Client: The target is a SpoIIAA-like protein from Flavobacteriaceae, possibly just one domain of it. Its sequence is: MLDISNSTMVIEPLKVLDTEIGEIKIYDNLIIMEGKEDSLFSFRTGIFILLNLISQVGIRPVVYISNRVNNYSVDPNDYKYLEMIPNLKGIAVVSYSDWAKNAAKLEKRFYKKPFETFGSLDEAKEWASSLLE

The binder is a 120-residue nanobody, starting from: QVKLQQSGGGLVQPGGSLRLSCAASESIFSLSLYGWYRQAPGNQRELVATISSNGLTYYADSVKGRFTISRDNAKNTVYLQMNNLEPGDTAVYYCNLLVLERPSDIEEYWGQGTQVTVSS

Structure prediction before any mutation:
Amino acid sequence: MLDISNSTMVIEPLKVLDTEIGEIKIYDNLIIMEGKEDSLFSFRTGIFILLNLISQVGIRPVVYISNRVNNYSVDPNDYKYLEMIPNLKGIAVVSYSDWAKNAAKLEKRFYKKPFETFGSLDEAKEWASSLLE
Amino acid sequence: QVKLQQSGGGLVQPGGSLRLSCAASESIFSLSLYGWYRQAPGNQRELVATISSNGLTYYADSVKGRFTISRDNAKNTVYLQMNNLEPGDTAVYYCNLLVLERPSDIEEYWGQGTQVTVSS
């Protein structure tokens, strides 16, 4: 008898959204966003999209991962809106340069729930797993 | 423009209970989040509890098991039931409403605040 629990380690998203501000991949317990380079939309537009997505995901706990392969504007004062989302368990920011990592560390000061910065998507996913248990 | 009218609060002994209410002046048909915040003198305003349109709740660790947030969408009202009150719960309590109506706009409204005093 085959044990389905030993199947492939590849996880496909439940849904992929191609938005004006970037690509959003939605998994059971993760939402991963990659913002577009040169986006003219404010960080608040991205927060609005996240608030709508997470508020409609149902009751399951989620961790949000901002995978910053491209640069766009961030207003960290808007993080307060994400604090109000009950099933958002944490925010991970993935940055690929030292200056971007330092900028993300400053953003952490504006968020009172779990928030961490990483140099890779794999590290962020491991941290997310620890929050979801 | 939505206005939030708070009621309830007052002076209570340790171990006592109070129920705070916050009524919105208009019906809210869009996705919305209510929150309760509190601010003691000399402190920053802190999040106490939130409730989403679909009834999901969040509580700060300091109030878990003692406070219950609820909402009545027909009355446009959010409640905070506060049980087993402690002197450390003494603060001005504010209700907050986020309305998620347009992609580029988050509407945020605050109530006027209500004093809760737990005297030993």
């Amino acid at each position: 008898m085959l044990d389905i629990s030993n199947s492939t380690m590849v996880i496909e998203p439940l849904k992929v959204l191609d938005t004006e501000i970037g690509e959003i991949k939605i998994y059971d317990n993760l939402i991963i966003m990659e913002g577009k380079e040169d986006s003219l939309f404010s960080f608040r537009t991205g927060i609005f999209i996240l608030l709508n997505l997470i508020s409609q995901v149902g009751i399951r706990p989620v961790v949000y991962i901002s995978n910053r392969v491209n640069n766009y504007s961030v207003d960290p004062n808007d993080y307060k809106y994400l604090e109000m989302i009950p099933n958002l368990k944490g925010i991970a920011v993935v940055s690929y340069s030292d200056w971007a990592k330092n900028a993300a560390k400053l953003e952490k000061r504006f968020y009172k729930k779990p928030f961490e910065t990483f140099g890779s998507l794999d590290e962020a996913k491991e941290w997310a797993s620890s929050l979801l248990e | 423009q939505v206005k939030l009218q708070q009621s309830g609060g007052g002076l209570v002994q340790p171990g006592g209970s109070l129920r705070l209410s916050c009524a919105a002046s208009e019906s809210i048909f869009s996705l919305s989040l209510y929150g309760w915040y509190r601010q003691a003198p000399g402190n920053q305003r802190e999040l106490v509890a939130t409730i989403s349109s679909n009834g999901l709740t969040y509580y700060a660790d300091s109030v878990k098991g003692r406070f219950t947030i609820s909402r009545d969408n027909a009355k446009n009202t959010v409640y905070l039931q506060m049980n087993n009150l402690e002197p450390g719960d003494t603060a001005v309590y504010y209700c907050n409403l986020l309305v998620l109506e347009r992609p580029s706009d988050i509407e945020e409204y605050w109530g006027q605040g209500t004093q809760v005093t737990v005297s030993s």

Where on the target does it sit?

Consultant: On a surface of helices and loops. The target's helices contribute residues such as F48, L51, K80, Y81 and M84, and its loops add I59, P86, N87 and K113. All structures and binding outcomes here are computed rather than measured. Numbering is sequential along each chain and follows no antibody scheme. Each mutant is compared with the template, meaning the best design so far.

Client: Is L98N, in the binder's CDR3, predicted to help or hurt?

Consultant: It hurts predicted binding badly. L98 lies against the target's Y81 and M84, and with asparagine the nanobody has no reliable placement. A polar amide is probably a poor substitute for leucine between an aromatic ring and a methionine. The starting design remains the template.

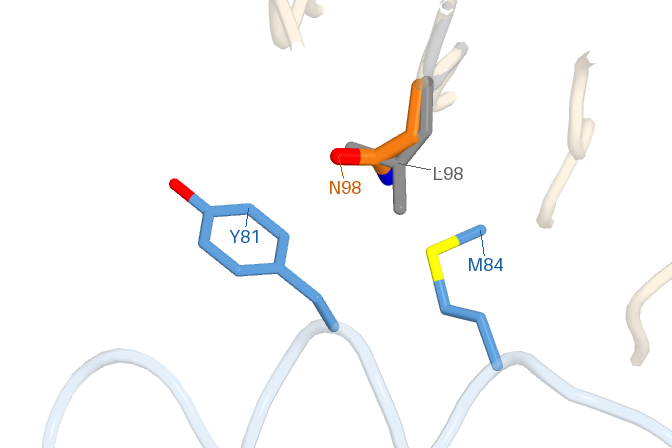
L98N overlaid on the template's pose near Y81 and M84, with the old side chain gray, the new one orange and target residues blue. In every panel, a dashed line is a polar contact in that particular model; a bond that most other predictions lack is treated as absent in the text.

Client: Do L33F in CDR1 and L100P in CDR3 together improve predicted binding?

Consultant: Yes, the pair is predicted to bind better and enters the template. Where L33 meets only the target's M84, F33 also reaches L51, I85 and P86. P100 keeps the leucine's contacts with the target's F48 and L51. Elsewhere, the binder's Y37 gains M84 and its L98 gains L51, while its T50 loses a hydrogen bond to the M84 backbone. The larger ring may fill a hydrophobic hollow, and proline may stiffen the loop, but neither change can be credited alone.

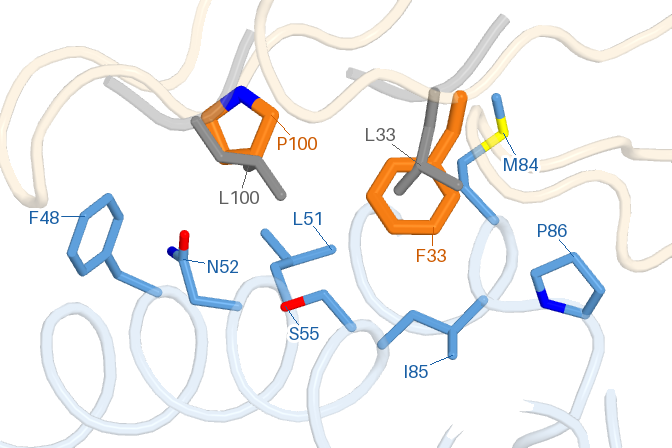
L33F and L100P with the target's F48, L51, M84, I85 and P86.

Client: Statement: Y34V, in CDR1, would impair recognition of the target. True?

Consultant: True, predicted recognition is severely impaired, so Y34 stays. The tyrosine only grazes the target's M84, yet the valine mutant finds no convincing binding position. So faint a contact does not explain the loss. The ring may instead support the nanobody's own structure beside F33.

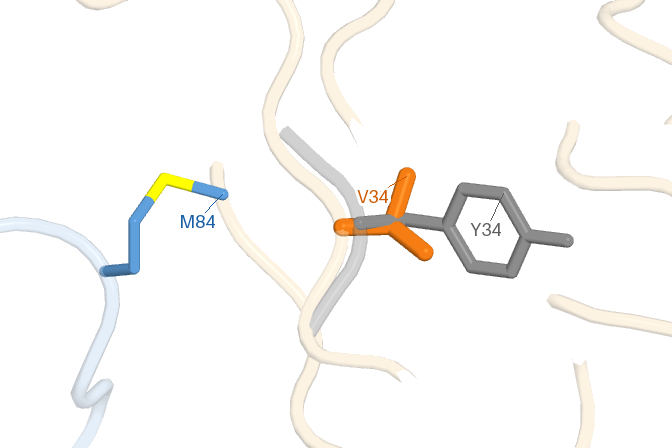
Y34V overlaid on the template's pose near the target's M84.

Client: Tell me plainly whether I106T, in CDR3, helps or harms predicted binding.

Consultant: The prediction is that it harms binding, and the template stands. I106 rests against the target's L51 and Y81, whereas threonine holds no lasting contact. The binder's Y37 also loses M84, and its P103 loses F48. A shorter, more polar side chain seems unable to hold this part of the loop against a greasy surface.

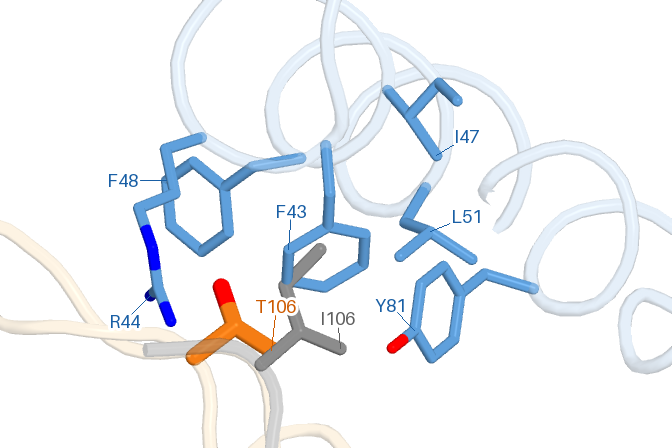
I106T with the target's R44, I47, F48, L51 and Y81.

Client: If we make G35V in CDR1 and I51L in CDR2, do we lose predicted affinity?

Consultant: Yes, predicted affinity falls sharply, and both are dropped. The binder's G35 only brushes the target's M84, and its I51 only brushes P86, but the mutant cannot be placed with any certainty. These positions usually belong to the nanobody's core strands, so added bulk or altered branching could disturb its shape. Either change could be responsible.

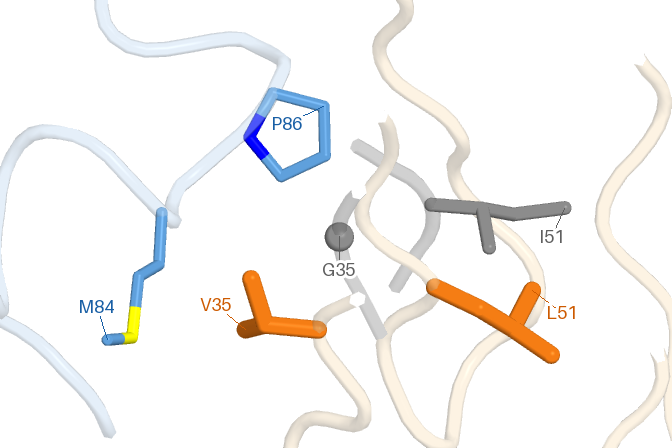
G35V and I51L with the target's M84 and P86.

Client: What about I106V in CDR3: is it expected to help or hurt?

Consultant: It hurts in the prediction, so I106 stays. Valine gives up the target's L51 and Y81 and merely skims R44, while the binder's P100 loses F48. Valine is nonpolar but about the size of threonine, and both fare worse. That suggests the position needs isoleucine's reach as well as its hydrophobicity.

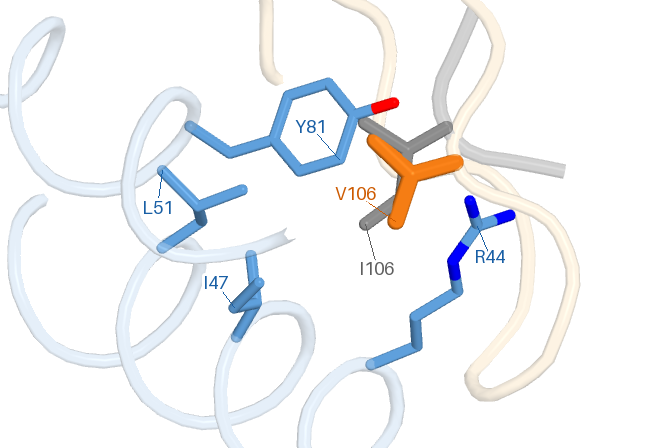
I106V with the target's R44, I47, L51 and Y81.

Client: Does R102S, in CDR3, improve predicted binding?

Consultant: Yes, predicted binding improves, and S102 joins the template. Arginine and serine alike make only glancing contact with the target's F48, so the local contacts do not explain it. The differences lie elsewhere: the binder's P103 now meets the target's T45, and its framework Y37 forms a hydrogen bond to E83. Removing a long, charged side chain may let the loop settle more comfortably.

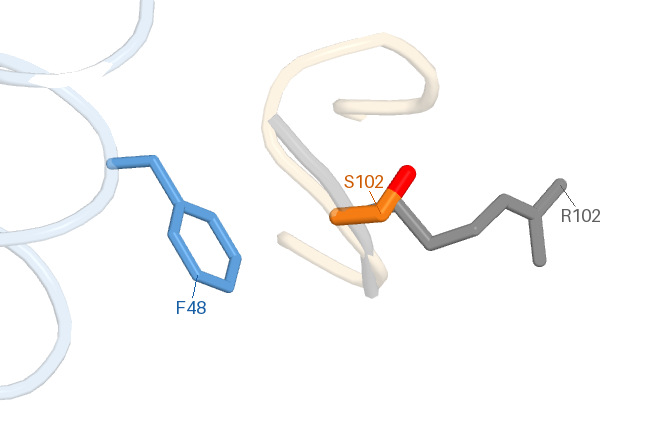
R102S beside the target's F48.

Client: Statement: G35L in CDR1 with L56V in CDR2 would impair recognition. True?

Consultant: True, predicted recognition suffers greatly, and neither is kept. In the template, G35 is at the fringe of the target's M84, and L56 nestles against its I59, P86 and N87. The mutant has no dependable docking position. Valine may be too short for those loops, or leucine too large for position 35. Both mutants that enlarge G35 fare very poorly, but each carries another change, so the glycine's importance is only an inference.

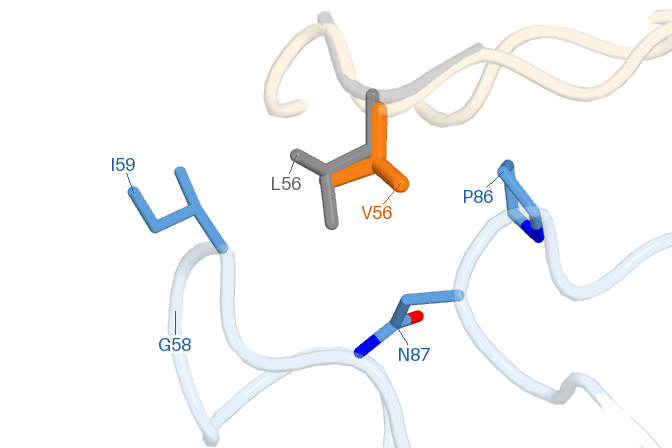
L56V overlaid on the template's pose near the target's G58, I59, P86 and N87.

Client: Tell me plainly whether Y58W, in CDR2, helps or harms predicted binding.

Consultant: It helps predicted binding, and W58 goes into the template. Both rings lie against the target's P86 and K113. Tryptophan offers a broader face, which plausibly suits the proline ring and the lysine's long side chain. Meanwhile, the binder's L47 shifts from K113 to E83, its N96 loses M84, and its Y37 loses the hydrogen bond to E83. That bond is evidently not required for a better prediction.

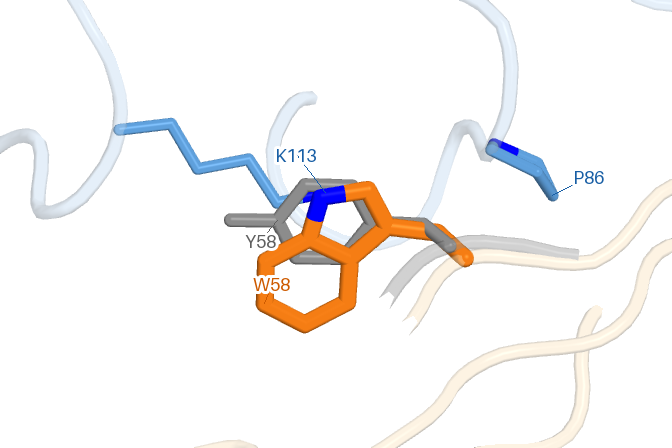
Y58W with the target's P86 and K113.

Client: If we make L31T in CDR1 and S102M in CDR3, do we lose predicted affinity?

Consultant: Yes, the modelled affinity drops steeply, so the template is unchanged. L31 leans on the target's N52, while threonine only just reaches S55. M102 makes fuller contact with the target's F48 than serine does, and the binder's I106 gains L51, but its P103 loses T45 and F48. Methionine may displace its neighbour, or the loss at position 31 may dominate. The pair does not separate these possibilities.

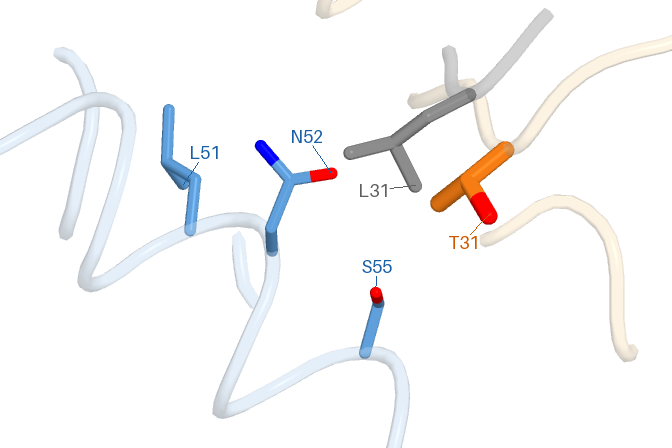
L31T with the target's L51, N52 and S55.

Client: Is E101L, in CDR3, predicted to help or hurt?

Consultant: Neither: predicted binding is about the same, and the template keeps E101. Glutamate and leucine both sit at the very edge of the target's F48. The side chain probably points mostly into solvent, where making it hydrophobic buys nothing.

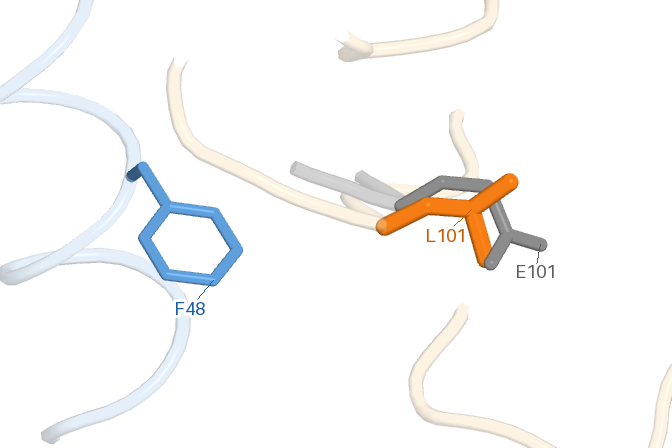
E101L beside the target's F48.

Client: Do T57I and W58M, both in CDR2, improve predicted binding?

Consultant: No, they make predicted binding much worse and are discarded. Position 57 hardly meets the target's P86 with either side chain. M58 keeps P86 but loses K113, and a new contact between the binder's L56 and the target's G58 does not compensate. Together with Y58W, this suggests a broad ring suits position 58 better than a flexible chain, though T57I may share the blame.

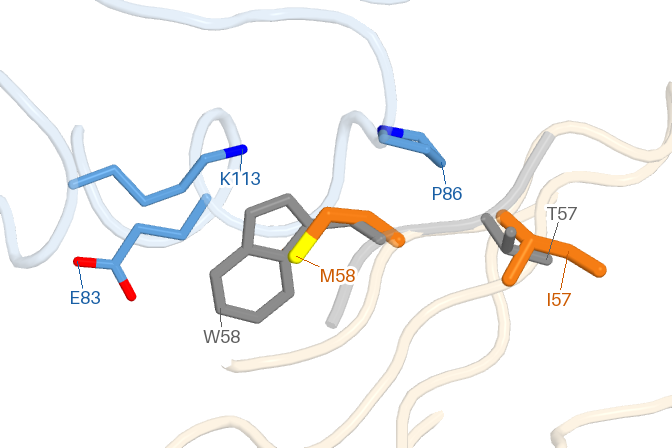
T57I and W58M with the target's E83, P86 and K113.

Client: Statement: E108M, in CDR3, would impair recognition. True?

Consultant: Not true; predicted recognition stays steady, and the template retains E108. Glutamate forms a salt bridge with the target's K80, whereas methionine lies along K80, Y81 and M84. The binder's N96 also regains M84, and its I106 picks up F48. The added nonpolar contact appears roughly to offset the lost charge pair.

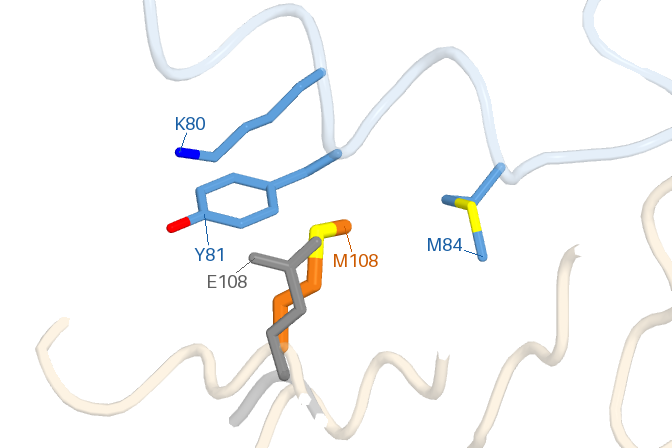
E108M with the target's K80, Y81 and M84.

Client: Tell me plainly whether L98F, in CDR3, helps or harms predicted binding.

Consultant: It harms predicted binding severely, and L98 stays. Phenylalanine keeps the target's Y81 and M84 and adds L51, so the contacts alone do not account for the result. The rigid ring may crowd a space that leucine fits. Since asparagine also fares very poorly, this position seems sensitive to both shape and polarity.

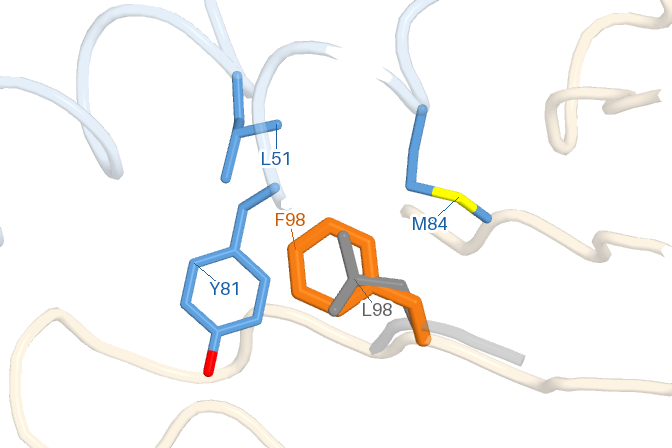
L98F with the target's L51, Y81 and M84.

Client: If we make Y34I in CDR1 and N54Y in CDR2, do we lose predicted affinity?

Consultant: Yes, expected affinity falls a long way, and neither change is adopted. In the template, Y34 is marginal to the target's M84, and N54 forms a hydrogen bond to the backbone of S55. No trustworthy arrangement emerges for the mutant. Tyrosine at 54 could break that bond, but Y34V is very damaging by itself, so losing the ring at 34 might be enough.

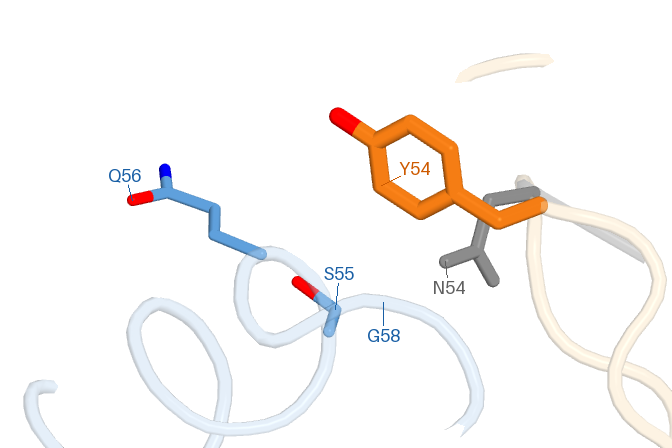
N54Y overlaid on the template's pose near the target's S55, Q56 and G58.

Client: Which design comes out best overall?

Consultant: The one carrying L33F, Y58W, L100P and R102S. It is predicted to bind far better than the start, with a confidently modelled interface. Its sequence is: QVKLQQSGGGLVQPGGSLRLSCAASESIFSLSFYGWYRQAPGNQRELVATISSNGLTWYADSVKGRFTISRDNAKNTVYLQMNNLEPGDTAVYYCNLLVPESPSDIEEYWGQGTQVTVSS

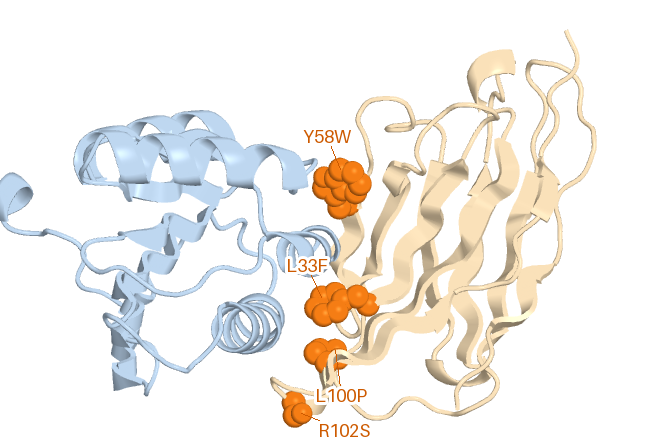
The whole final complex, with the target pale blue, the binder pale orange and the side chains that differ from the start as orange spheres.

Client: So what does this target want from a binder?

Consultant: The predictions favor well-fitted nonpolar side chains over the target's F48, L51, Y81, M84 and P86. On the binder, that means leucine at 98, isoleucine at 106, and phenylalanine at 33 together with proline at 100. Position 58 does best with tryptophan against the target's P86 and K113, and a small serine beats arginine at 102. The binder's L31, N54 and L56 make contacts worth preserving, though none is changed in isolation. There is more freedom at 101, which accepts leucine, and at 108, where a salt bridge and nonpolar contact serve about equally.

The predictions argue against asparagine or an aromatic ring at 98, shortening 106, replacing Y34 with a branched aliphatic residue and, less certainly, enlarging G35. They favor fit over sheer amount of contact, and caution even with residues that scarcely reach the target.